The target was a MarR family transcriptional regulator from Alphaproteobacteria.

Target sequence: MHMLGRLRAKHFYTPVMADRAMDVMLSLFVGELQSSPVSDTALAVGNMLSPEEATAVIDRLVQAGLVAVSGEEPERRTVGLTPLGSARMRSYVSDYPDV

Starting minibinder sequence: SRRERRLRRRLRRLYRALERGEITQQQLLDAVIAILERIARIPDEEAREASLDVVGDFLIGFIRNPRKLAVQVYRQNLRNN

Computed backbone of the complex, before any changes:
């Protein structure tokens, strides 16, 4: 029920922002599975986030220990799942029924 | 408009290529970024905004189903490993 815990965090002012963090995690999981690093610019565009919003989501995920960032320049960084983040995404995807 | 219809067809082909495993998510998003850069250079504001709306509609559809894509890719990896 990990992702329901994220949705319960919708008591953060707007459920859309909670869904955005989950969508970012899903994007990173796909990138991991495809062995294709994901840039912070691609994450922002693919999730329809401004650069500022994408940074905020990524920072929260880093603080939670789920995501790590490579590089120091904005828009030149790649983002990846930590071992904890990867394990949580595998559990989430494995627990959901076929869609 | 002809520009909008062509753009919709191109985005649809990119998404289907991603679904078939012919391109990666990063490759698709790099193509979208390049499209956005070209749109930013359209001088006519109405044409530019219409083209942005097409990309926006595509991205909304893309992010609406990120779980489905992740499940598909995950299951493919399980079969191959």
């Amino acid at each position: 029920m990990h992702m329901l815990g994220r949705l319960r965090a919708k008591h953060f002012y707007t459920p859309v922002m909670a869904d955005r963090a989950m969508d970012v995690m899903l994007s990173l999981f796909v990138g991991e599975l495809q062995s294709s690093p994901v840039s912070d610019t691609a994450l922002a565009v693919g999730n329809m986030l401004s650069p500022e919003e994408a940074t905020a989501v990524i920072d929260r995920l880093v603080q939670a220990g789920l995501v790590a960032v490579s590089g120091e320049e904005p828009e030149r960084r790649t983002v990846g799942l930590t071992p904890l983040g990867s394990a949580r995404m595998r559990s989430y995807v494995s627990d959901y029924p076929d869609v | 408009s002809r520009r909008e219809r062509r753009l919709r067809r191109r985005l649809r082909r990119l998404y289907r290529a991603l679904e078939r495993g012919e391109i990666t998510q990063q490759q698709l998003l790099d193509a979208v970024i390049a499209i956005l850069e070209r749109i930013a250079r359209i001088p006519d504001e109405e044409a530019r905004e219409a083209s942005l709306d097409v990309v926006g509609d595509f991205l909304i559809g893309f992010i609406r189903n990120p779980r489905k894509l992740a499940v598909q890719v995950y299951r493919q990896n399980l079969r191959n490993n």

All structures were computer models, and every effect on binding was predicted from the modelled interfaces rather than measured.

The first mutant, K68E/V71L, showed a large reduction in predicted binding. In the binder's third helix, V71 had packed against target V93, while K68 had made no steady contact. The mutant could not be placed on the target with confidence, so its contacts offered no explanation. Either the charge reversal or the longer leucine may have been responsible, and the starting design remained the parent sequence.

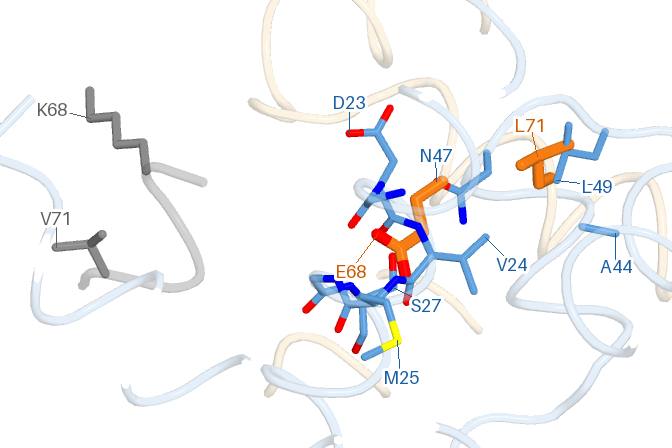
K68E/V71L laid onto the starting design's pose, with old side chains in gray, new ones in orange and target residues, including D23, L26 and S27, in blue. The close-ups each come from a single predicted structure, whose polar contacts are dashed; some don't hold up in repeat predictions, and the text doesn't count them.

With I60A/P66M, the modelled interaction became much stronger. Both replacements lay in the third helix. I60 had packed against target M48, whereas alanine only grazed F12 and M48. M66 kept the proline's contact with target L26, and binder Q25 gained a hydrogen bond to target S27. Methionine may have suited the helix and its hydrophobic neighbor better than the rigid proline, although neither replacement was tested alone. This mutant became the parent sequence.

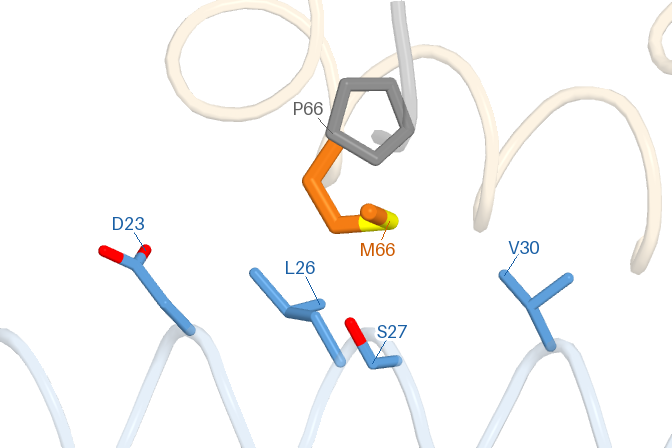
P66M with target D23, L26, S27 and V30.

L52W left predicted binding essentially unchanged. The third-helix leucine had packed against target M3, and the larger tryptophan reached L7 as well. Target R6 lost both a salt bridge with binder E49 and a potentially repulsive approach by binder R48. These shifts may have offset one another, and the parent sequence was kept.

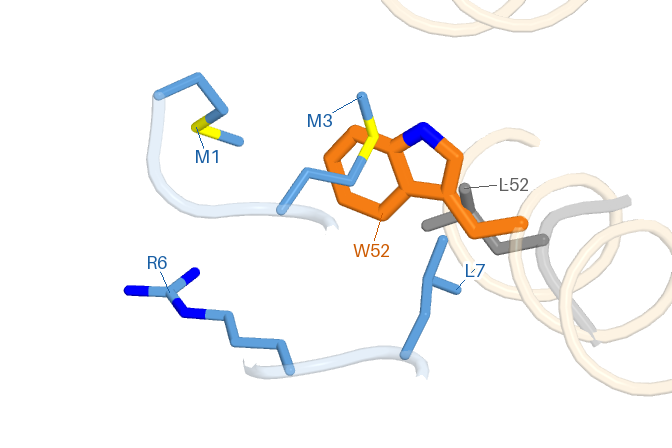
L52W with target M1, M3, R6 and L7.

R67M/N77A came out level with the parent sequence in the prediction and was not adopted. In the third helix, methionine retained the arginine's packing against target Y92 and Y96 and added L26 and V93, suggesting that an uncharged chain could serve here. Further along, alanine gave up the packing and backbone hydrogen bond that N77 had made with target L33, which may have cancelled any benefit.

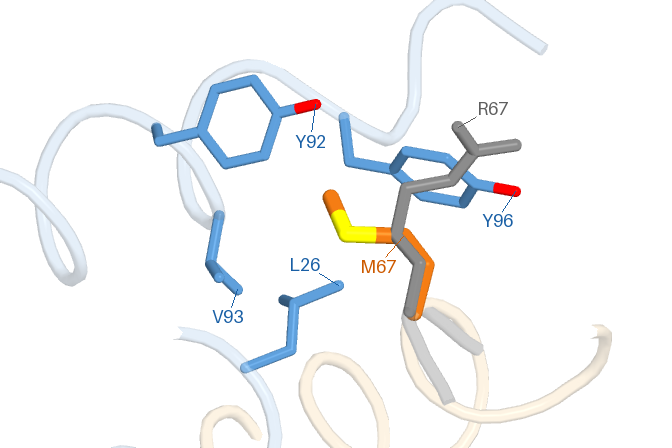
R67M with target L26, Y92, V93 and Y96.

Predicted binding also held steady for A40E/A60K. In the second helix, glutamate packed against target M3 as alanine had. At position 60, lysine exchanged marginal contact with target F12 and M48 for packing and a hydrogen bond with H11. Both sites apparently had room for a long, charged side chain, but neither replacement was carried forward.

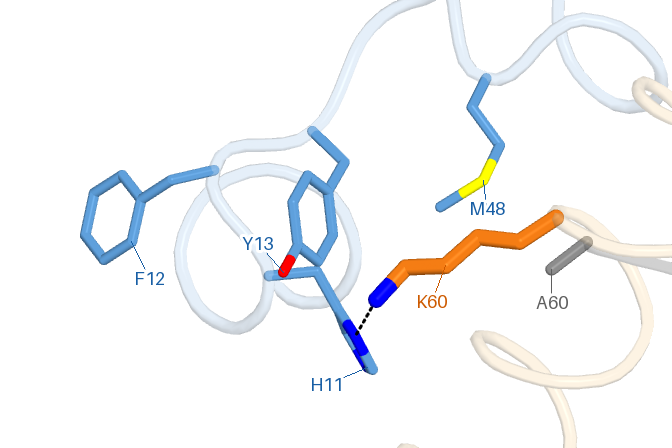
A60K with target H11, F12, Y13 and M48.

L18W/L59I fell far behind in the prediction and was discarded. First-helix position 18 touched the target only lightly with either side chain, while I59 in the third helix kept the leucine's contact with target M48 and added G46. Elsewhere, binder R67 lost its packing on target Y92 and binder N77 lost its hold on target L33, although new contacts included a salt bridge from R67 to target D23. The bulky tryptophan or the β-branched isoleucine may have shifted how the helices sat, but the cause was not isolated.

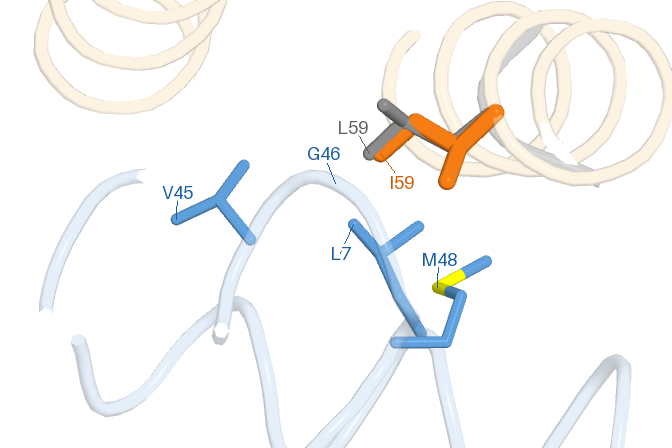
L59I with target L7, V45, G46 and M48.

I63R made no appreciable difference to the modelled interaction. The third-helix arginine preserved the isoleucine's packing against target N47 and M48 and formed a salt bridge with D23. It also came close to target R20, so like-charge repulsion may have offset the attraction. The parent sequence retained I63.

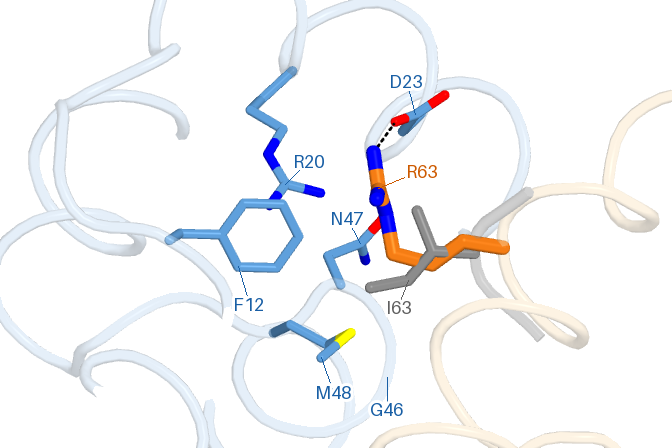
I63R with target R20, D23, N47 and M48.

For A60L, predicted binding was again unchanged. Leucine packed against target H11, Y13 and M48, where alanine had made little contact, and binder L52 gained contact with target K10. Together with the lysine result, this suggested that filling the space around position 60 offered little. Alanine was kept.

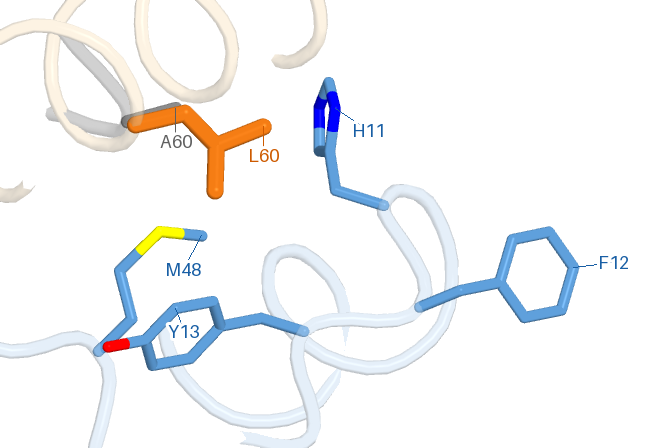
A60L with target H11, F12, Y13 and M48.

The L29M mutant was neither ahead nor behind in the prediction and was not taken further. The second-helix leucine had rested against target A42 and G46, and methionine extended this contact to V45. Binder M66 also picked up target S27. Either hydrophobic side chain appeared adequate to cover the small residues on this target helix.

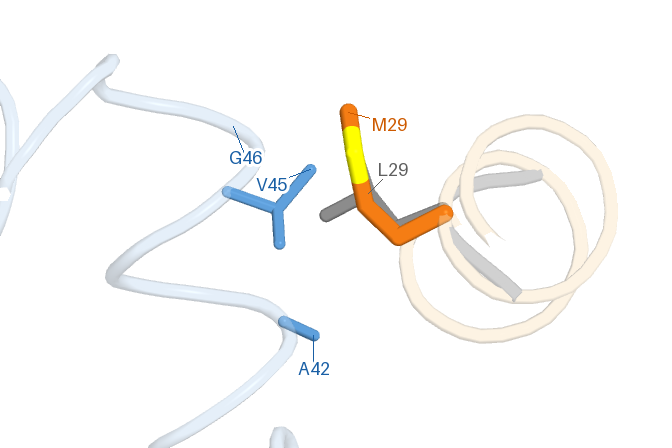
L29M with target A42, V45 and G46.

Lengthening two acidic side chains in the third helix, D53E/D57E, left the modelled interaction about as strong as before. E53 kept the aspartate's packing and salt bridge with target K10, and E57 packed against target H11, which D57 had only brushed. Binder E49, however, lost its salt bridge with K10. The contacts seemed to have been redistributed without net benefit, and the parent sequence stood.

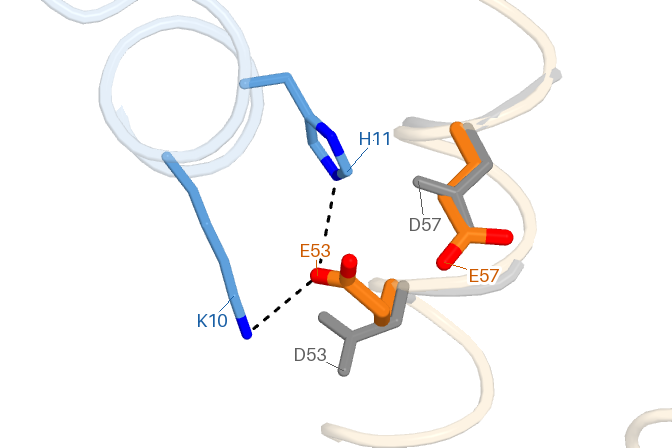
D53E/D57E with target K10 and H11.

D57Y likewise had no clear effect on predicted binding and was set aside. Despite its size, tyrosine made only the same glancing contact with target H11 as aspartate, and the salt bridge from binder E49 to target K10 was again absent. Position 57 appeared too peripheral for its charge or bulk to matter much.

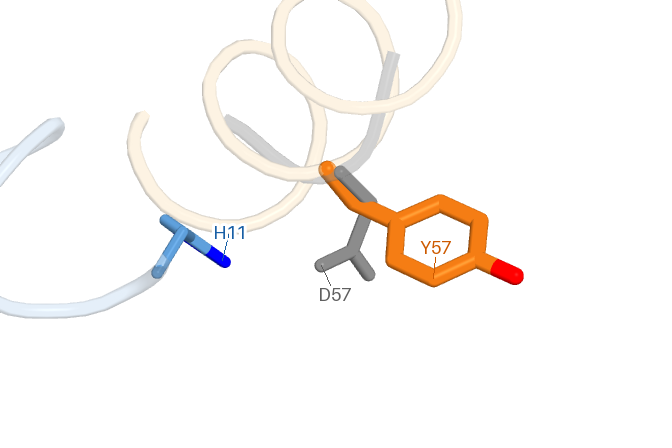
D57Y with target H11.

V73F improved predicted binding. Late in the third helix, valine had packed only against target L33, whereas phenylalanine spanned V30, L33 and Q34. Binder M66 also gained contact with target V30, while binder N77 stopped packing against L33. The aromatic ring probably covered a largely hydrophobic patch that valine was too short to fill. This mutant became the parent sequence, carrying I60A/P66M/V73F.

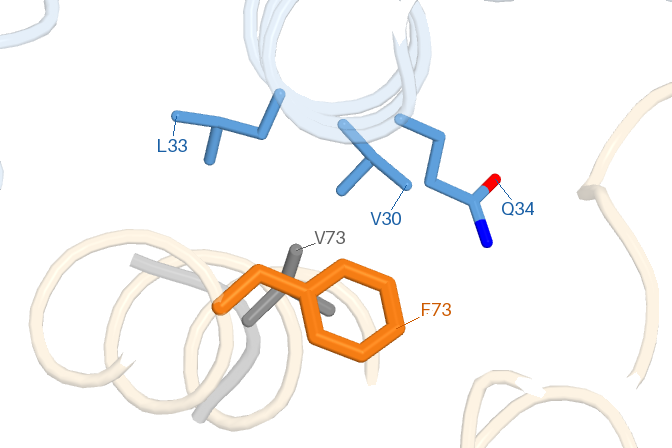
V73F with target V30, L33 and Q34.

Against this parent sequence, D53T/G56T came out about even. In the third helix, T53 gave up the aspartate's packing on target K10 and only skimmed H11. T56 packed against target L7 and H11, which glycine had scarcely reached. The loss and gain may have balanced, or both may have been minor, and neither replacement was retained.

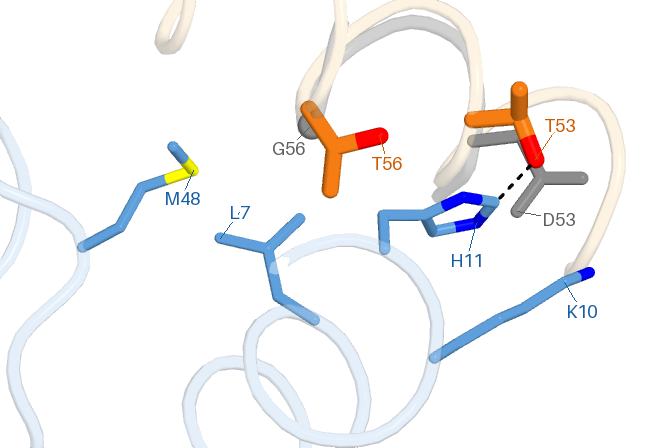
D53T/G56T with target L7, K10, H11 and M48.

Predicted binding was unchanged by L18I/Q25M, which was not carried forward. Position 18 remained in marginal contact with target Q34. At the start of the second helix, methionine lost the glutamine's hydrogen bonds to target S27 but packed against S27, V30 and V38, and its backbone still hydrogen-bonded to Q34. Binder F62 also lost contact with target G46. Nonpolar packing at position 25 may have compensated for the missing polar contacts.

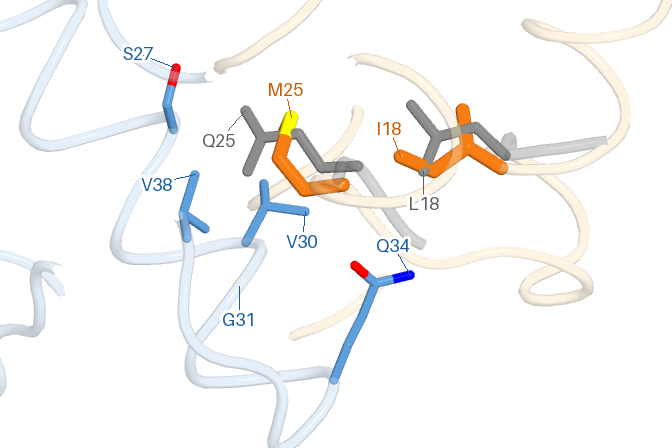
L18I/Q25M with target S27, V30, G31, Q34 and V38.

With Q26S, the modelled interaction was neither stronger nor weaker. The second-helix glutamine had hydrogen-bonded to the backbone and side chain of target S39, whereas the shorter serine only grazed S36 and P37 in the same loop. Nearby, binder T24 gained a hydrogen bond to target S36 and binder Q25 packed against target V30, possibly making up for the loss. Q26 stayed in the parent sequence.

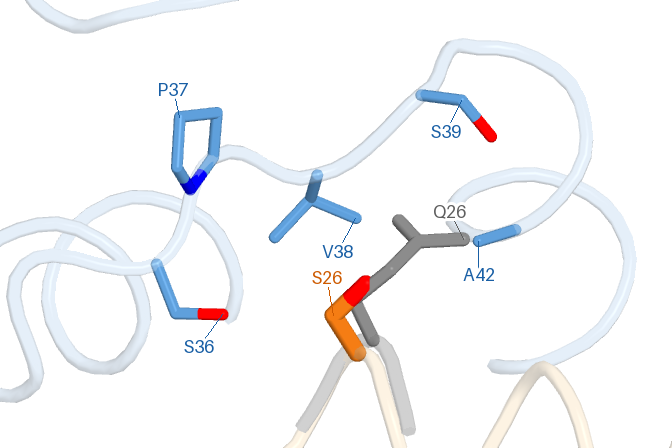
Q26S with target S36, P37, V38, S39 and A42.

G56T on its own left predicted binding where it was. This time threonine, like glycine, made only slight contact with target L7, H11 and M48, so the packing seen in D53T/G56T did not recur. Small shifts elsewhere included the loss of a hydrogen bond from binder R67 to target Y92. The site appeared to tolerate a small side chain without benefiting from it, and glycine was kept.

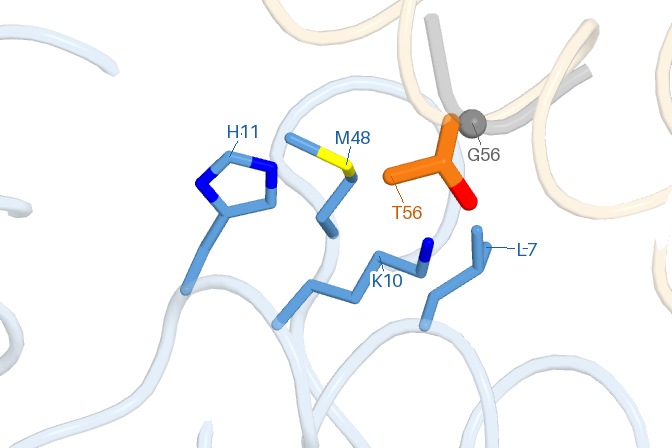
G56T with target L7, K10, H11 and M48.

K68F matched the parent sequence in the prediction and was not adopted. Neither lysine nor phenylalanine made steady contact with the target, so the ring had no partner to pack against. The positive charge thus appeared dispensable, although this did not establish whether glutamate or V71L had caused the large loss in K68E/V71L.

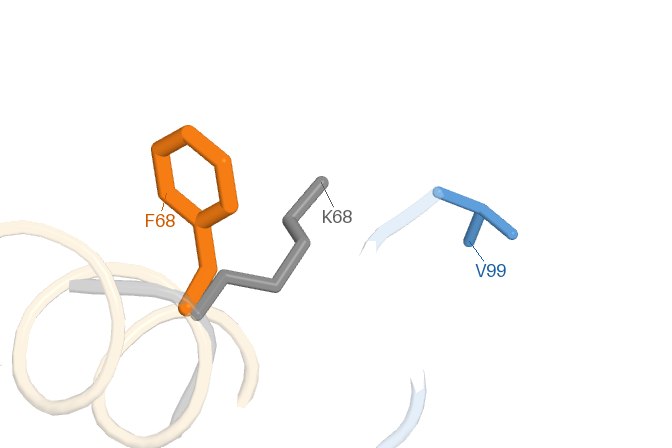
K68F with target V99.

F62I/R75K produced no clear change in predicted binding. Isoleucine lost the contact that F62 had made with target G46, suggesting that this contact contributed little. Near the end of the same helix, lysine preserved the arginine's salt bridge with target D98, consistent with either basic side chain being sufficient. The parent sequence was retained.

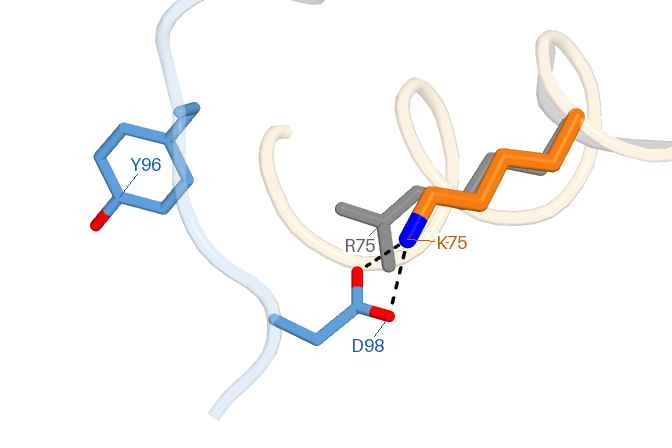
R75K with target Y96 and D98.

The modelled interaction was also unchanged for L36K. The second-helix leucine had packed against target M3, whereas lysine only brushed V45. Binder A40 and L52 lost contact with M3 too, and binder E49 lost its salt bridge with target R6. That these losses carried no evident cost suggested that the target's N-terminal end contributed little. The replacement was not kept.

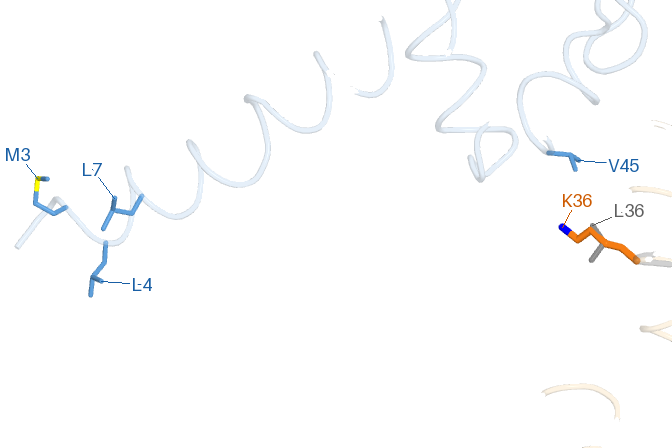
L36K with target M3, L4, L7 and V45.

The best design overall was I60A/P66M/V73F, which came out far ahead of the starting design in the prediction and had a confidently modelled interface.

Final minibinder sequence: SRRERRLRRRLRRLYRALERGEITQQQLLDAVIAILERIARIPDEEAREASLDVVGDFLAGFIRNMRKLAVQFYRQNLRNN

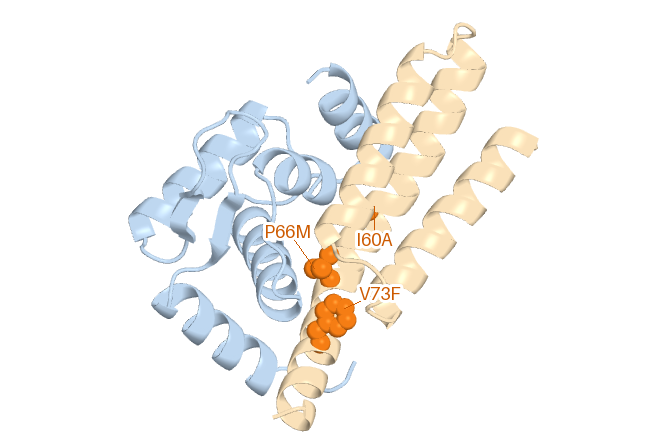
The whole final complex, with the target in pale blue, the binder in pale orange and side chains that differ from the start as orange spheres.

Overall, the predictions favored hydrophobic coverage of target L26, V30 and L33 by the binder's third helix. The clearest single case was an aromatic ring at binder position 73, and methionine at 66 was favored in combination with alanine at 60. Binder V71 and Y74 extended this surface to target F29 and V93, while a long side chain at 67 lay against target Y92 and Y96. Nonpolar binder residues L29, I33, L59 and I63 covered the target from A42 to M48. Polar support came from binder Q25 and Q26 near target S27, Q34 and S39, and from a basic residue at 75 facing target D98, although the side-chain hydrogen bonds of both glutamines appeared replaceable.

The predictions gave no advantage to added bulk or altered charge along the target's N-terminal helix, from M3 to H11, or to a salt bridge with target D23 that also brought a positive charge near R20. They strongly disfavored K68E/V71L and L18W/L59I. Because the responsible replacements were not isolated, they argued for avoiding both pairs and for caution in reshaping the packed side chains at binder positions 59 and 71.